Student: A lone tryptophan sits among the many acidic residues of this site on a Tctex-type 1-related dynein light chain from Sarcocystidae. The target sequence is: MAATETLSKKAKWSVEEVERVILEVVEDQLQDVEYDEGVVSQWVNNICEECSRRLVDLKMPFKYIVQTAVLQRTGAGIHAGSSCFWEPADDGTIVCLWPRERLQSQEKKGGVQACVVVYVISL

The starting nanobody, numbered sequentially along its chain, is: QVQLQESGGGLVQAGGSLRLSCAVSGISISDFYMYWYRQAPGKQRELVAIINGDGSAGYADSAKGRFTISRDNTKNTVYLQMDNLKPEDTAVYYCNARTRGRNYWGQGTQVTVSS

Predicted structure:
Amino acid sequence: MAATETLSKKAKWSVEEVERVILEVVEDQLQDVEYDEGVVSQWVNNICEECSRRLVDLKMPFKYIVQTAVLQRTGAGIHAGSSCFWEPADDGTIVCLWPRERLQSQEKKGGVQACVVVYVISL
Amino acid sequence: QVQLQESGGGLVQAGGSLRLSCAVSGISISDFYMYWYRQAPGKQRELVAIINGDGSAGYADSAKGRFTISRDNTKNTVYLQMDNLKPEDTAVYYCNARTRGRNYWGQGTQVTVSS
């Protein structure tokens, strides 16, 4: 009796696709703006919600946590990190900095930068 | 062929009011984040207000308390009610629509506030 051959295809998330979603969402909110205390909380909320919506629309079997920081560009550096106790083979973290070419930014103070962290957790 | 057409600008004395409109064709504004920006001569363009598809709104510090963004999805039109206008509000006002990497701008309408 021959065994049935089954091609196992495991759902995988793509760093490039998640990063592209994040960057498009960030640009929808932050392109051509200067930092403004009156609007920054809405930018943060919109980025988190739209990233979540677009990631869920990929219809992959994952949970997502989206965290966003929007900062006034002052020339100061930022480092962000996280530590997770989970399954490293299946779960992951993506950190996106925007704008991606900030090292060459001699733009006027008052511009914005963002750090978006997405945790992708397998179900 | 997406078009955003602003109207309602003009000359007004300080303390006055204007209502700007942005009539949109070719897209449904309910699917977009809708923005008002302004640009005074010699200055960078700055955000004035944003309204989300769900109707929630945000305002730059310079506009808060004086300006109100709203939308009418049945007319596919976004509004900016501007009250207690100041000479510093003098600028070309632009309507902008963004979603999923799509980005559309209107041609702008001039607002001039005299003292």
């Amino acid at each position: 009796m021959a065994a049935t051959e089954t091609l196992s295809k495991k759902a995988k998330w793509s760093v490039e696709e998640v990063e592209r979603v994040i960057l498009e969402v960030v640009e929808d909110q932050l392109q051509d703006v200067e930092y403004d205390e009156g609007v920054v909380s809405q930018w943060v909320n919109n980025i988190c919600e739209e990233c979540s919506r677009r990631l869920v629309d990929l219809k992959m079997p994952f949970k997502y946590i989206v965290q966003t920081a929007v900062l006034q560009r002052t020339g100061a550096g930022i480092h962000a990190g996280s530590s997770c106790f989970w399954e490293p083979a299946d779960d992951g973290t993506i950190v996106c900095l925007w704008p991606r070419e900030r090292l060459q930014s001699q733009e006027k103070k008052g511009g914005v930068q963002a750090c978006v962290v997405v945790y992708v957790i397998s179900l | 062929q997406v078009q955003l057409q602003e109207s309602g600008g003009g000359l007004v004395q300080a303390g006055g009011s204007l209502r700007l409109s942005c009539a949109v064709s070719g897209i449904s504004i309910s699917d977009f984040y809708m923005y008002w920006y302004r640009q005074a001569p010699g200055k960078q363009r700055e955000l004035v207000a944003i309204i989300n598809g769900d109707g929630s709104a945000g305002y730059a510090d310079s506009a808060k308390g004086r300006f109100t963004i709203s939308r009418d999805n049945t007319k596919n039109t976004v509004y900016l009610q501007m009250d207690n206008l100041k000479p510093e509000d003098t600028a070309v006002y632009y309507c902008n629509a963004r979603t999923r990497g799509r980005n559309y701008w209107g041609q702008g309408t001039q607002v001039t506030v005299s003292s």

Tutor: That is target Trp43, which the binder's framework Leu47 rests against. All structures and binding effects here come from computation rather than measurement. Each mutant is compared with the reference, the best design so far.

Student: Does leucine in place of Arg98, in CDR3, improve binding, or is it a liability?

Tutor: It's a major predicted liability. Arg98 lies against target Asp28 and Gln31 and hydrogen-bonds to their backbones. Leucine's side chain cannot make those bonds, which may be why the mutant has no reliable pose.

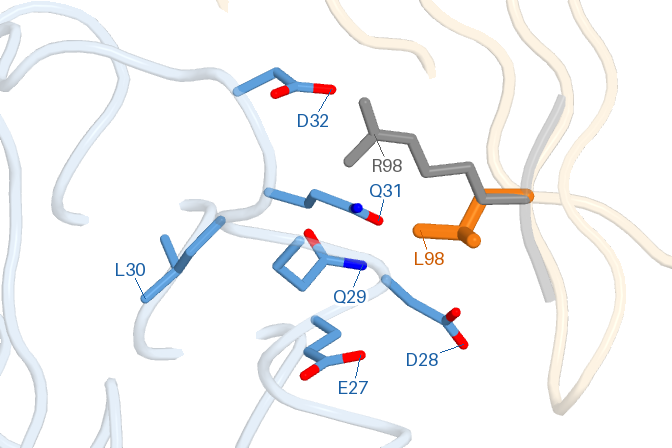
Leucine in place of Arg98, overlaid on the reference pose near target Asp28 and Gln31, with the old side chain gray, the new orange and target residues blue. In every panel, a dashed line is a polar contact in that particular model; a bond that most other predictions lack is treated as absent in the text.

Student: Would arginine in place of Thr99, next door, hurt the binder's grip?

Tutor: No, predicted binding holds steady. Thr99 only grazes target Asp28. Arg99 forms a salt bridge with target Glu50, as binder Arg100 now does too, but it also approaches target Arg53. That repulsion may offset the attraction, and threonine stays.

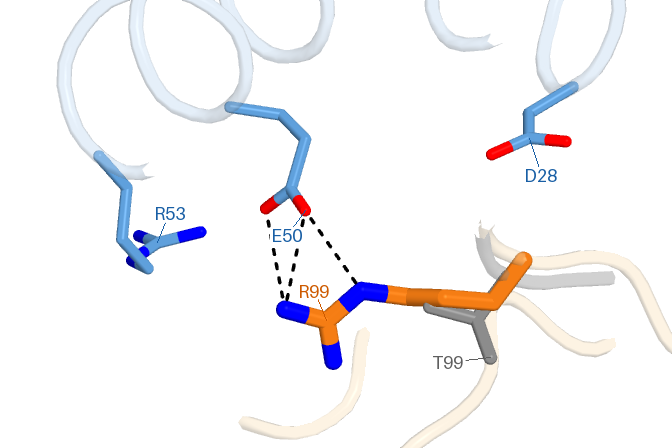
Arginine in place of Thr99, with target Asp28, Glu50 and Arg53.

Student: Is the mutant with leucine in place of Thr99 predicted to be the better binder?

Tutor: Yes, predicted better, and it becomes the reference. Leucine merely brushes target Asp28 and Glu50, so the contacts don't explain the gain.

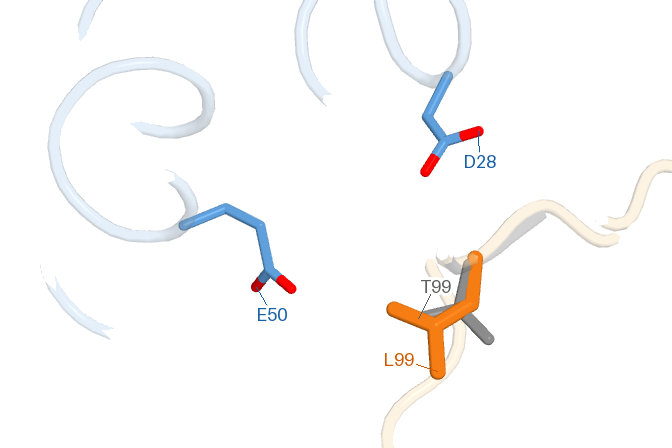
Leucine in place of Thr99, with target Asp28 and Glu50.

Student: Quick check on asparagine in place of Leu99: gain, loss, or wash?

Tutor: A predicted wash, so leucine stays. Asparagine skims the same target residues, Asp28 and Glu50. Since a polar side chain does about as well, hydrophobicity alone is unlikely to explain leucine's advantage over threonine.

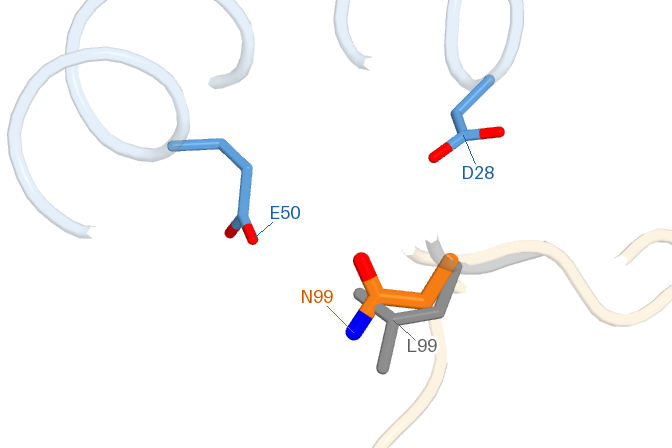
Asparagine in place of Leu99, with target Asp28 and Glu50.

Student: Would arginine in place of Ser56, in CDR2, be preferred over the reference?

Tutor: Yes, it is expected to bind better and is carried forward. The backbone hydrogen bond to target Gln42 remains, and the long, positive side chain adds a salt bridge with target Glu49. That pairing, beyond serine's reach, is the likely source of the gain.

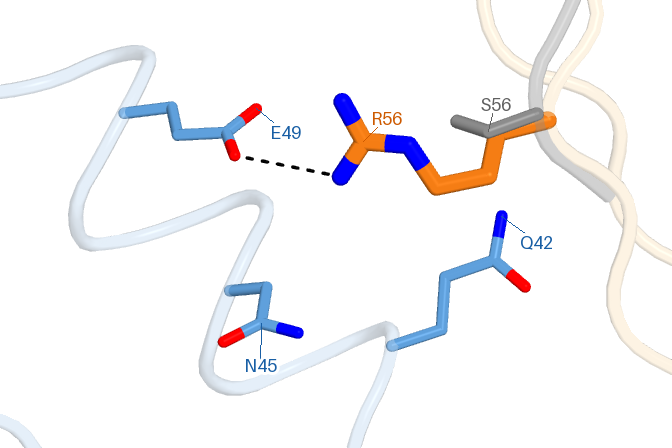
Arginine in place of Ser56, with target Gln42, Asn45 and Glu49.

Student: Threonine in place of Gly58, also in CDR2, would impair recognition. True?

Tutor: True, predicted recognition is severely impaired, with no dependable pose. Gly58 hydrogen-bonds to target Gln42 through its backbone, and a branched side chain may crowd that close approach.

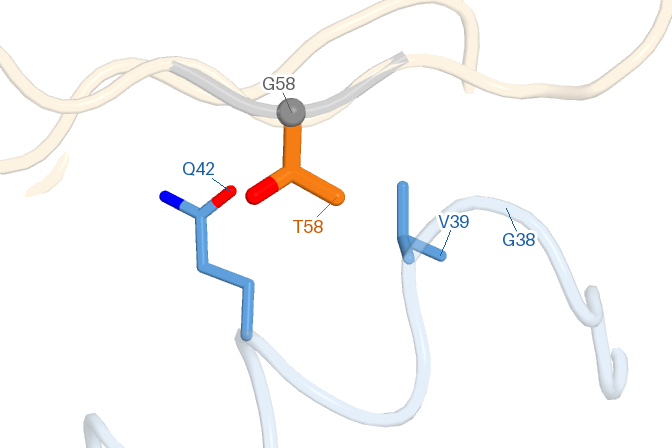
Threonine in place of Gly58, overlaid on the reference pose near target Gly38, Val39 and Gln42.

Student: Do leucine in place of Asn52 and lysine in place of Tyr59 together help, or are they a liability?

Tutor: The pair is a large predicted liability, leaving the pose uncertain. In CDR2, Asn52 hydrogen-bonds to target Gln42 and Asn46, while Tyr59 only skirts target Asp36, Gly38 and Val39. Losing the asparagine's amide is a plausible cause, but neither substitution is isolated.

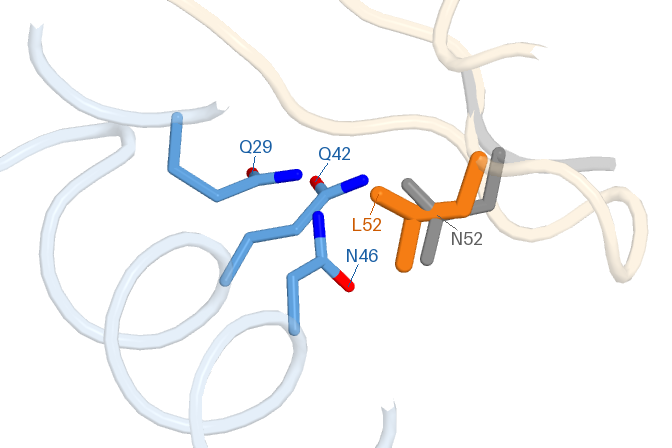
Leucine in place of Asn52, overlaid on the reference pose near target Gln29, Gln42 and Asn46.

Student: Would serine in place of Tyr33, in CDR1, weaken the grip?

Tutor: Yes, predicted binding weakens greatly. In the reference, Tyr33 packs against target Gln29, Asn46 and Glu50 and hydrogen-bonds to Glu50. Serine keeps a hydroxyl but probably lacks the reach and surface for those jobs, and no convincing pose emerges.

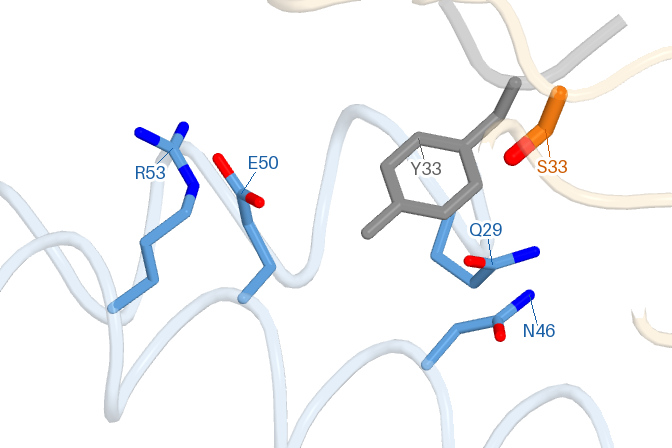
Serine in place of Tyr33, with target Gln29, Asn46, Glu50 and Arg53.

Student: Is a mutant with serine in place of Tyr35 and alanine in place of Tyr59 the better binder?

Tutor: Yes, predicted better, and both substitutions enter the reference. CDR1's Tyr35 hydrogen-bonds to the backbone of target Asp28 and Gln29, whereas Ser35 makes no lasting contact. Ala59 still brushes target Gly38 and Val39, and the binder's framework Asp61 gains packing against target Asp36. Removing bulk may let the binder settle differently, but the contacts offer no clear reason, and neither substitution can take the credit alone.

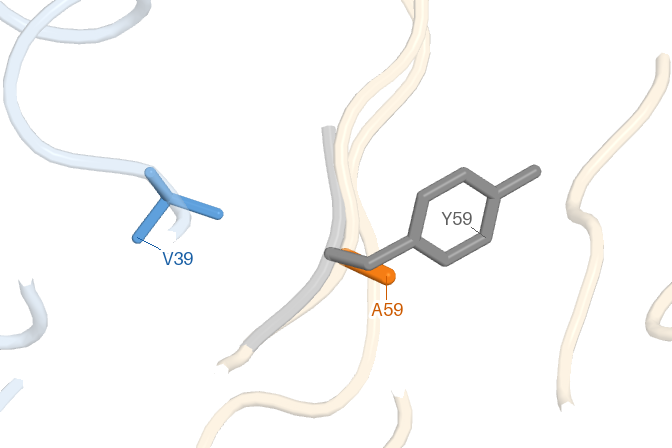
Alanine in place of Tyr59, with target Val39.

Student: What about glutamine in place of Tyr33: gain, loss, or wash?

Tutor: A large predicted loss, with no trustworthy pose. Tyr33 here packs against target Asn46 and hydrogen-bonds to target Glu50. Glutamine is longer than serine and can also hydrogen-bond, so the broad, rigid ring seems to matter.

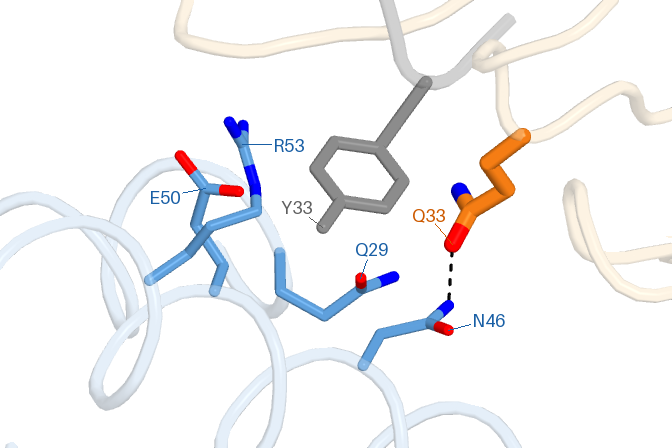
Glutamine in place of Tyr33, with target Gln29, Asn46, Glu50 and Arg53.

Student: Would histidine in place of Gly101, in CDR3, be preferred?

Tutor: No, the reference is expected to bind far better. Gly101's backbone hydrogen-bonds to target Asp28, while the mutant cannot be placed with confidence. A side chain may not fit, or the loop may need glycine's flexibility.

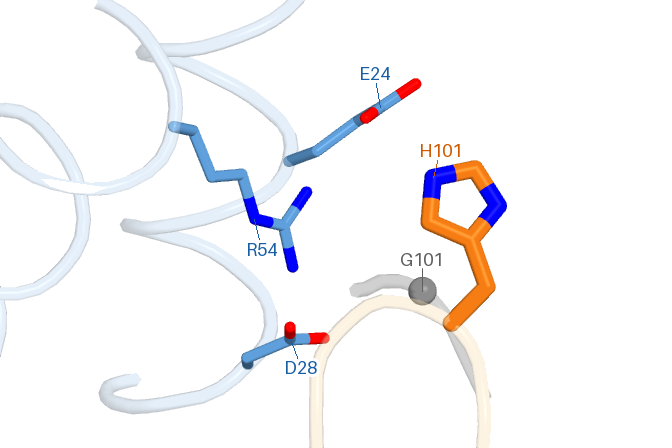
Histidine in place of Gly101, with target Glu24, Asp28 and Arg54.

Student: Glutamine in place of Arg98 would impair recognition. True?

Tutor: True, the prediction is far worse and yields no reliable pose. Besides its contacts with target Asp28 and Gln31, Arg98 in this reference forms a salt bridge with target Asp32. Glutamine is polar but shorter and uncharged, so polarity alone appears insufficient.

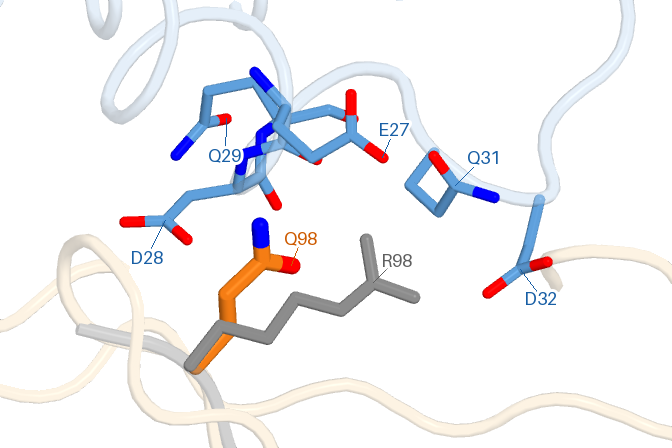
Glutamine in place of Arg98, overlaid on the reference pose near target Asp28, Gln31 and Asp32.

Student: Do alanine in place of Gly58 and methionine in place of Leu99 improve binding, or are they a liability?

Tutor: Neither; the pair is predicted neutral and isn't kept. Ala58 retains the backbone bond to target Gln42 and adds packing against it and target Val39. Met99 grazes target Asp28 and Glu50 as leucine does, while binder Tyr33 loses its bond to Glu50. Effects could be cancelling, but position 58 apparently has room for a methyl group.

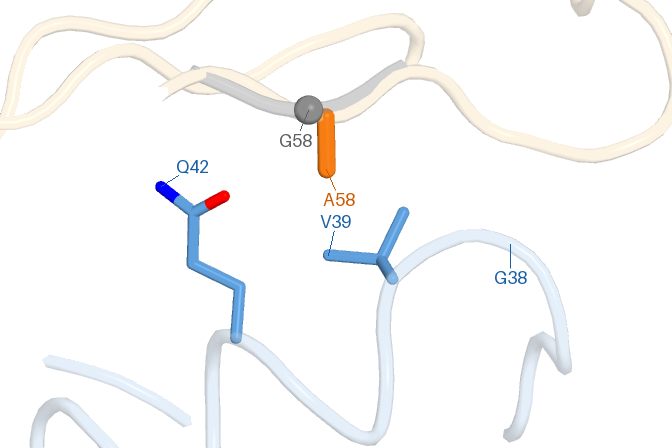
Alanine in place of Gly58, with target Gly38, Val39 and Gln42.

Student: Would proline in place of Gly58 hurt the grip?

Tutor: Yes, predicted binding falls sharply, and no firm pose is found. Proline restricts the backbone and lacks an amide hydrogen, either of which could disrupt the bond to target Gln42.

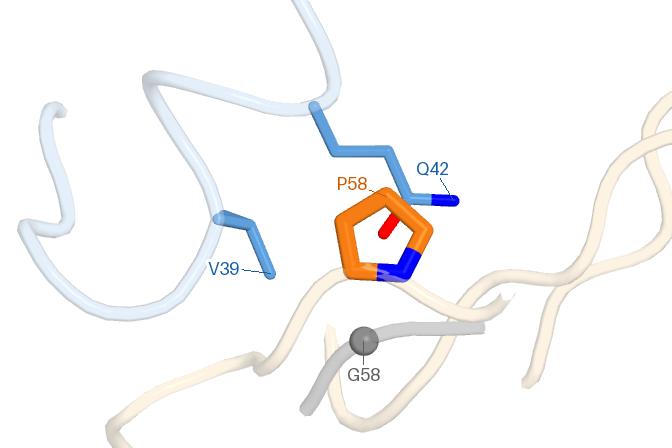
Proline in place of Gly58, overlaid on the reference pose near target Val39 and Gln42.

Student: Is the mutant with histidine in place of Arg100, in CDR3, the better binder?

Tutor: No, predicted comparable, so arginine stays. Arg100 forms salt bridges with target Glu50 and Asp57 but packs against the like-charged target Arg54. Histidine keeps that packing and the backbone bond to target Asp28, and hydrogen-bonds to target Glu50 and Arg53. These bonds and reduced repulsion may make up for the lost salt bridges.

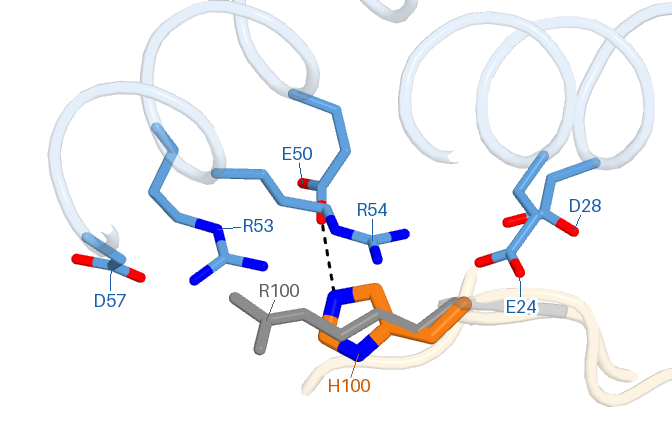
Histidine in place of Arg100, with target Asp28, Glu50, Arg53, Arg54 and Asp57.

Student: And threonine in place of Ile51, in CDR2: gain, loss, or wash?

Tutor: A predicted loss. Ile51 has only a glancing contact with target Gln42, and threonine has no steady one. Binder Arg56 also loses its backbone bond to Gln42, suggesting that isoleucine's hydrophobic bulk helps hold the loop in position.

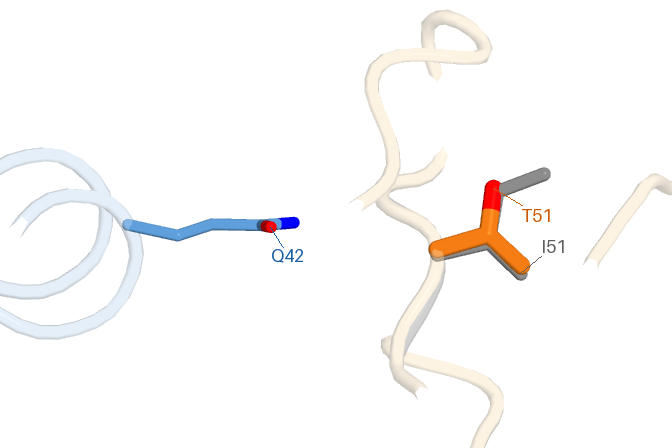
Threonine in place of Ile51, with target Gln42.

Student: Would lysine in place of Arg98 plus proline in place of Arg100 be preferred?

Tutor: No, the reference is expected to bind far better, and the mutant's pose is unresolved. Lysine keeps the charge but lacks arginine's broad hydrogen-bonding group for the backbone of target Asp28 and Gln31. Proline gives up the salt bridges to target Glu50 and Asp57 and may disturb the backbone bond to Asp28. Either could be responsible.

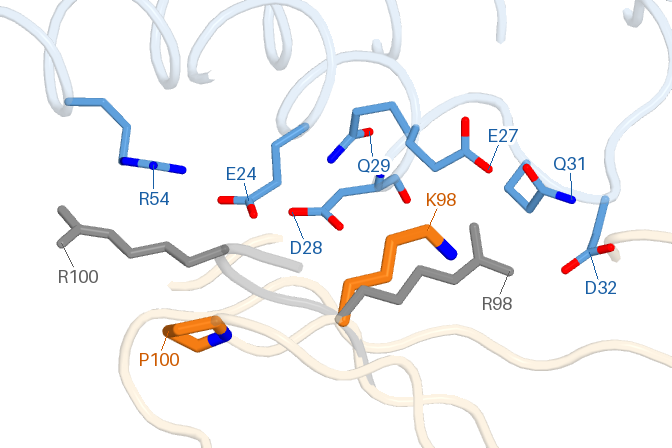
Lysine in place of Arg98 and proline in place of Arg100, overlaid on the reference pose near target Asp28, Gln31, Asp32 and Arg54.

Student: Asparagine in place of Gly101 would impair recognition. True?

Tutor: True, predicted recognition suffers badly, without a credible pose. Asparagine often accommodates glycine-like turns, yet it fares as poorly as histidine. That hints at very little room where the loop's backbone bonds to target Asp28.

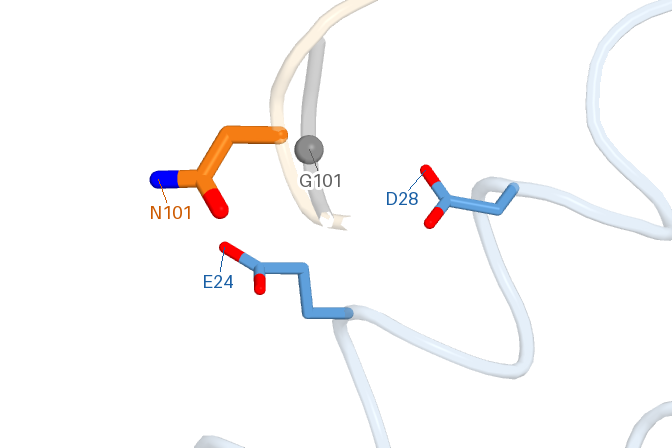
Asparagine in place of Gly101, with target Glu24 and Asp28.

Student: Do tyrosine in place of Arg56 and histidine in place of Arg100 improve binding, or are they a liability?

Tutor: They're a predicted liability. Tyr56 keeps the backbone bond to target Gln42 but loses the salt bridge to target Glu49. His100 trades its salt bridges for a hydrogen bond to target Glu50. Binder Asn52 and Gly58 also lose their bonds to Gln42, and framework Tyr37 no longer packs against target Asp32. Since His100 alone is neutral, the substitution at 56 is the likelier cause.

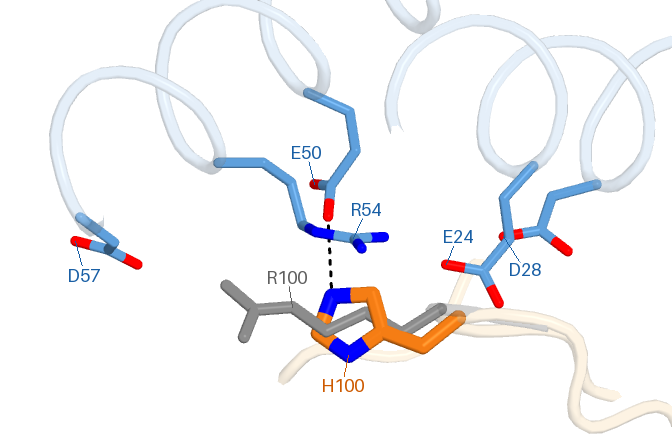
Histidine in place of Arg100, with target Glu24, Asp28, Glu50, Arg54 and Asp57.

Student: Which design comes out best overall?

Tutor: The one carrying Ser35, Arg56, Ala59 and Leu99. It is predicted to bind far better than the starting nanobody, with a confidently modelled interface. Its sequence is: QVQLQESGGGLVQAGGSLRLSCAVSGISISDFYMSWYRQAPGKQRELVAIINGDGRAGAADSAKGRFTISRDNTKNTVYLQMDNLKPEDTAVYYCNARLRGRNYWGQGTQVTVSS

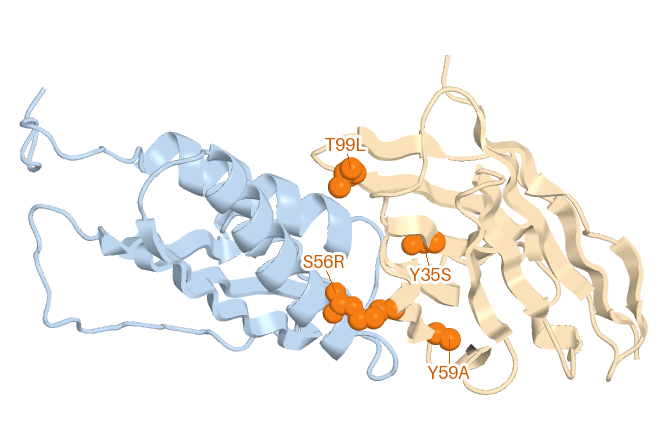
The whole final complex, with the target pale blue, the binder pale orange and side chains that differ from the start as orange spheres.

Student: So what does this target want from a binder?

Tutor: In CDR3, the predictions favor arginine at 98, facing target Asp28, Gln31 and Asp32, and glycine at 101, close against Asp28. Position 100 accepts arginine or histidine, both reaching target Glu50, while 99 is fairly tolerant. In CDR1, they favor tyrosine at 33 against target Asn46 and Glu50.

In CDR2, they favor arginine at 56 for target Glu49, glycine or perhaps alanine at 58 beside target Gln42, and isoleucine at 51. Asn52, bonding to target Gln42 and Asn46, seems worth keeping, though it is never varied alone. Small residues at 35 and 59 are favored as a pair. Framework Tyr37, Leu47 and Asp61 complete the interface, with their preferences untested.

The predictions argue against replacing Tyr33, Arg98 or Gly101, and against threonine or proline at 58. Even on this acidic surface, added positive charge seems to help where it finds a partner clear of the target's own arginines.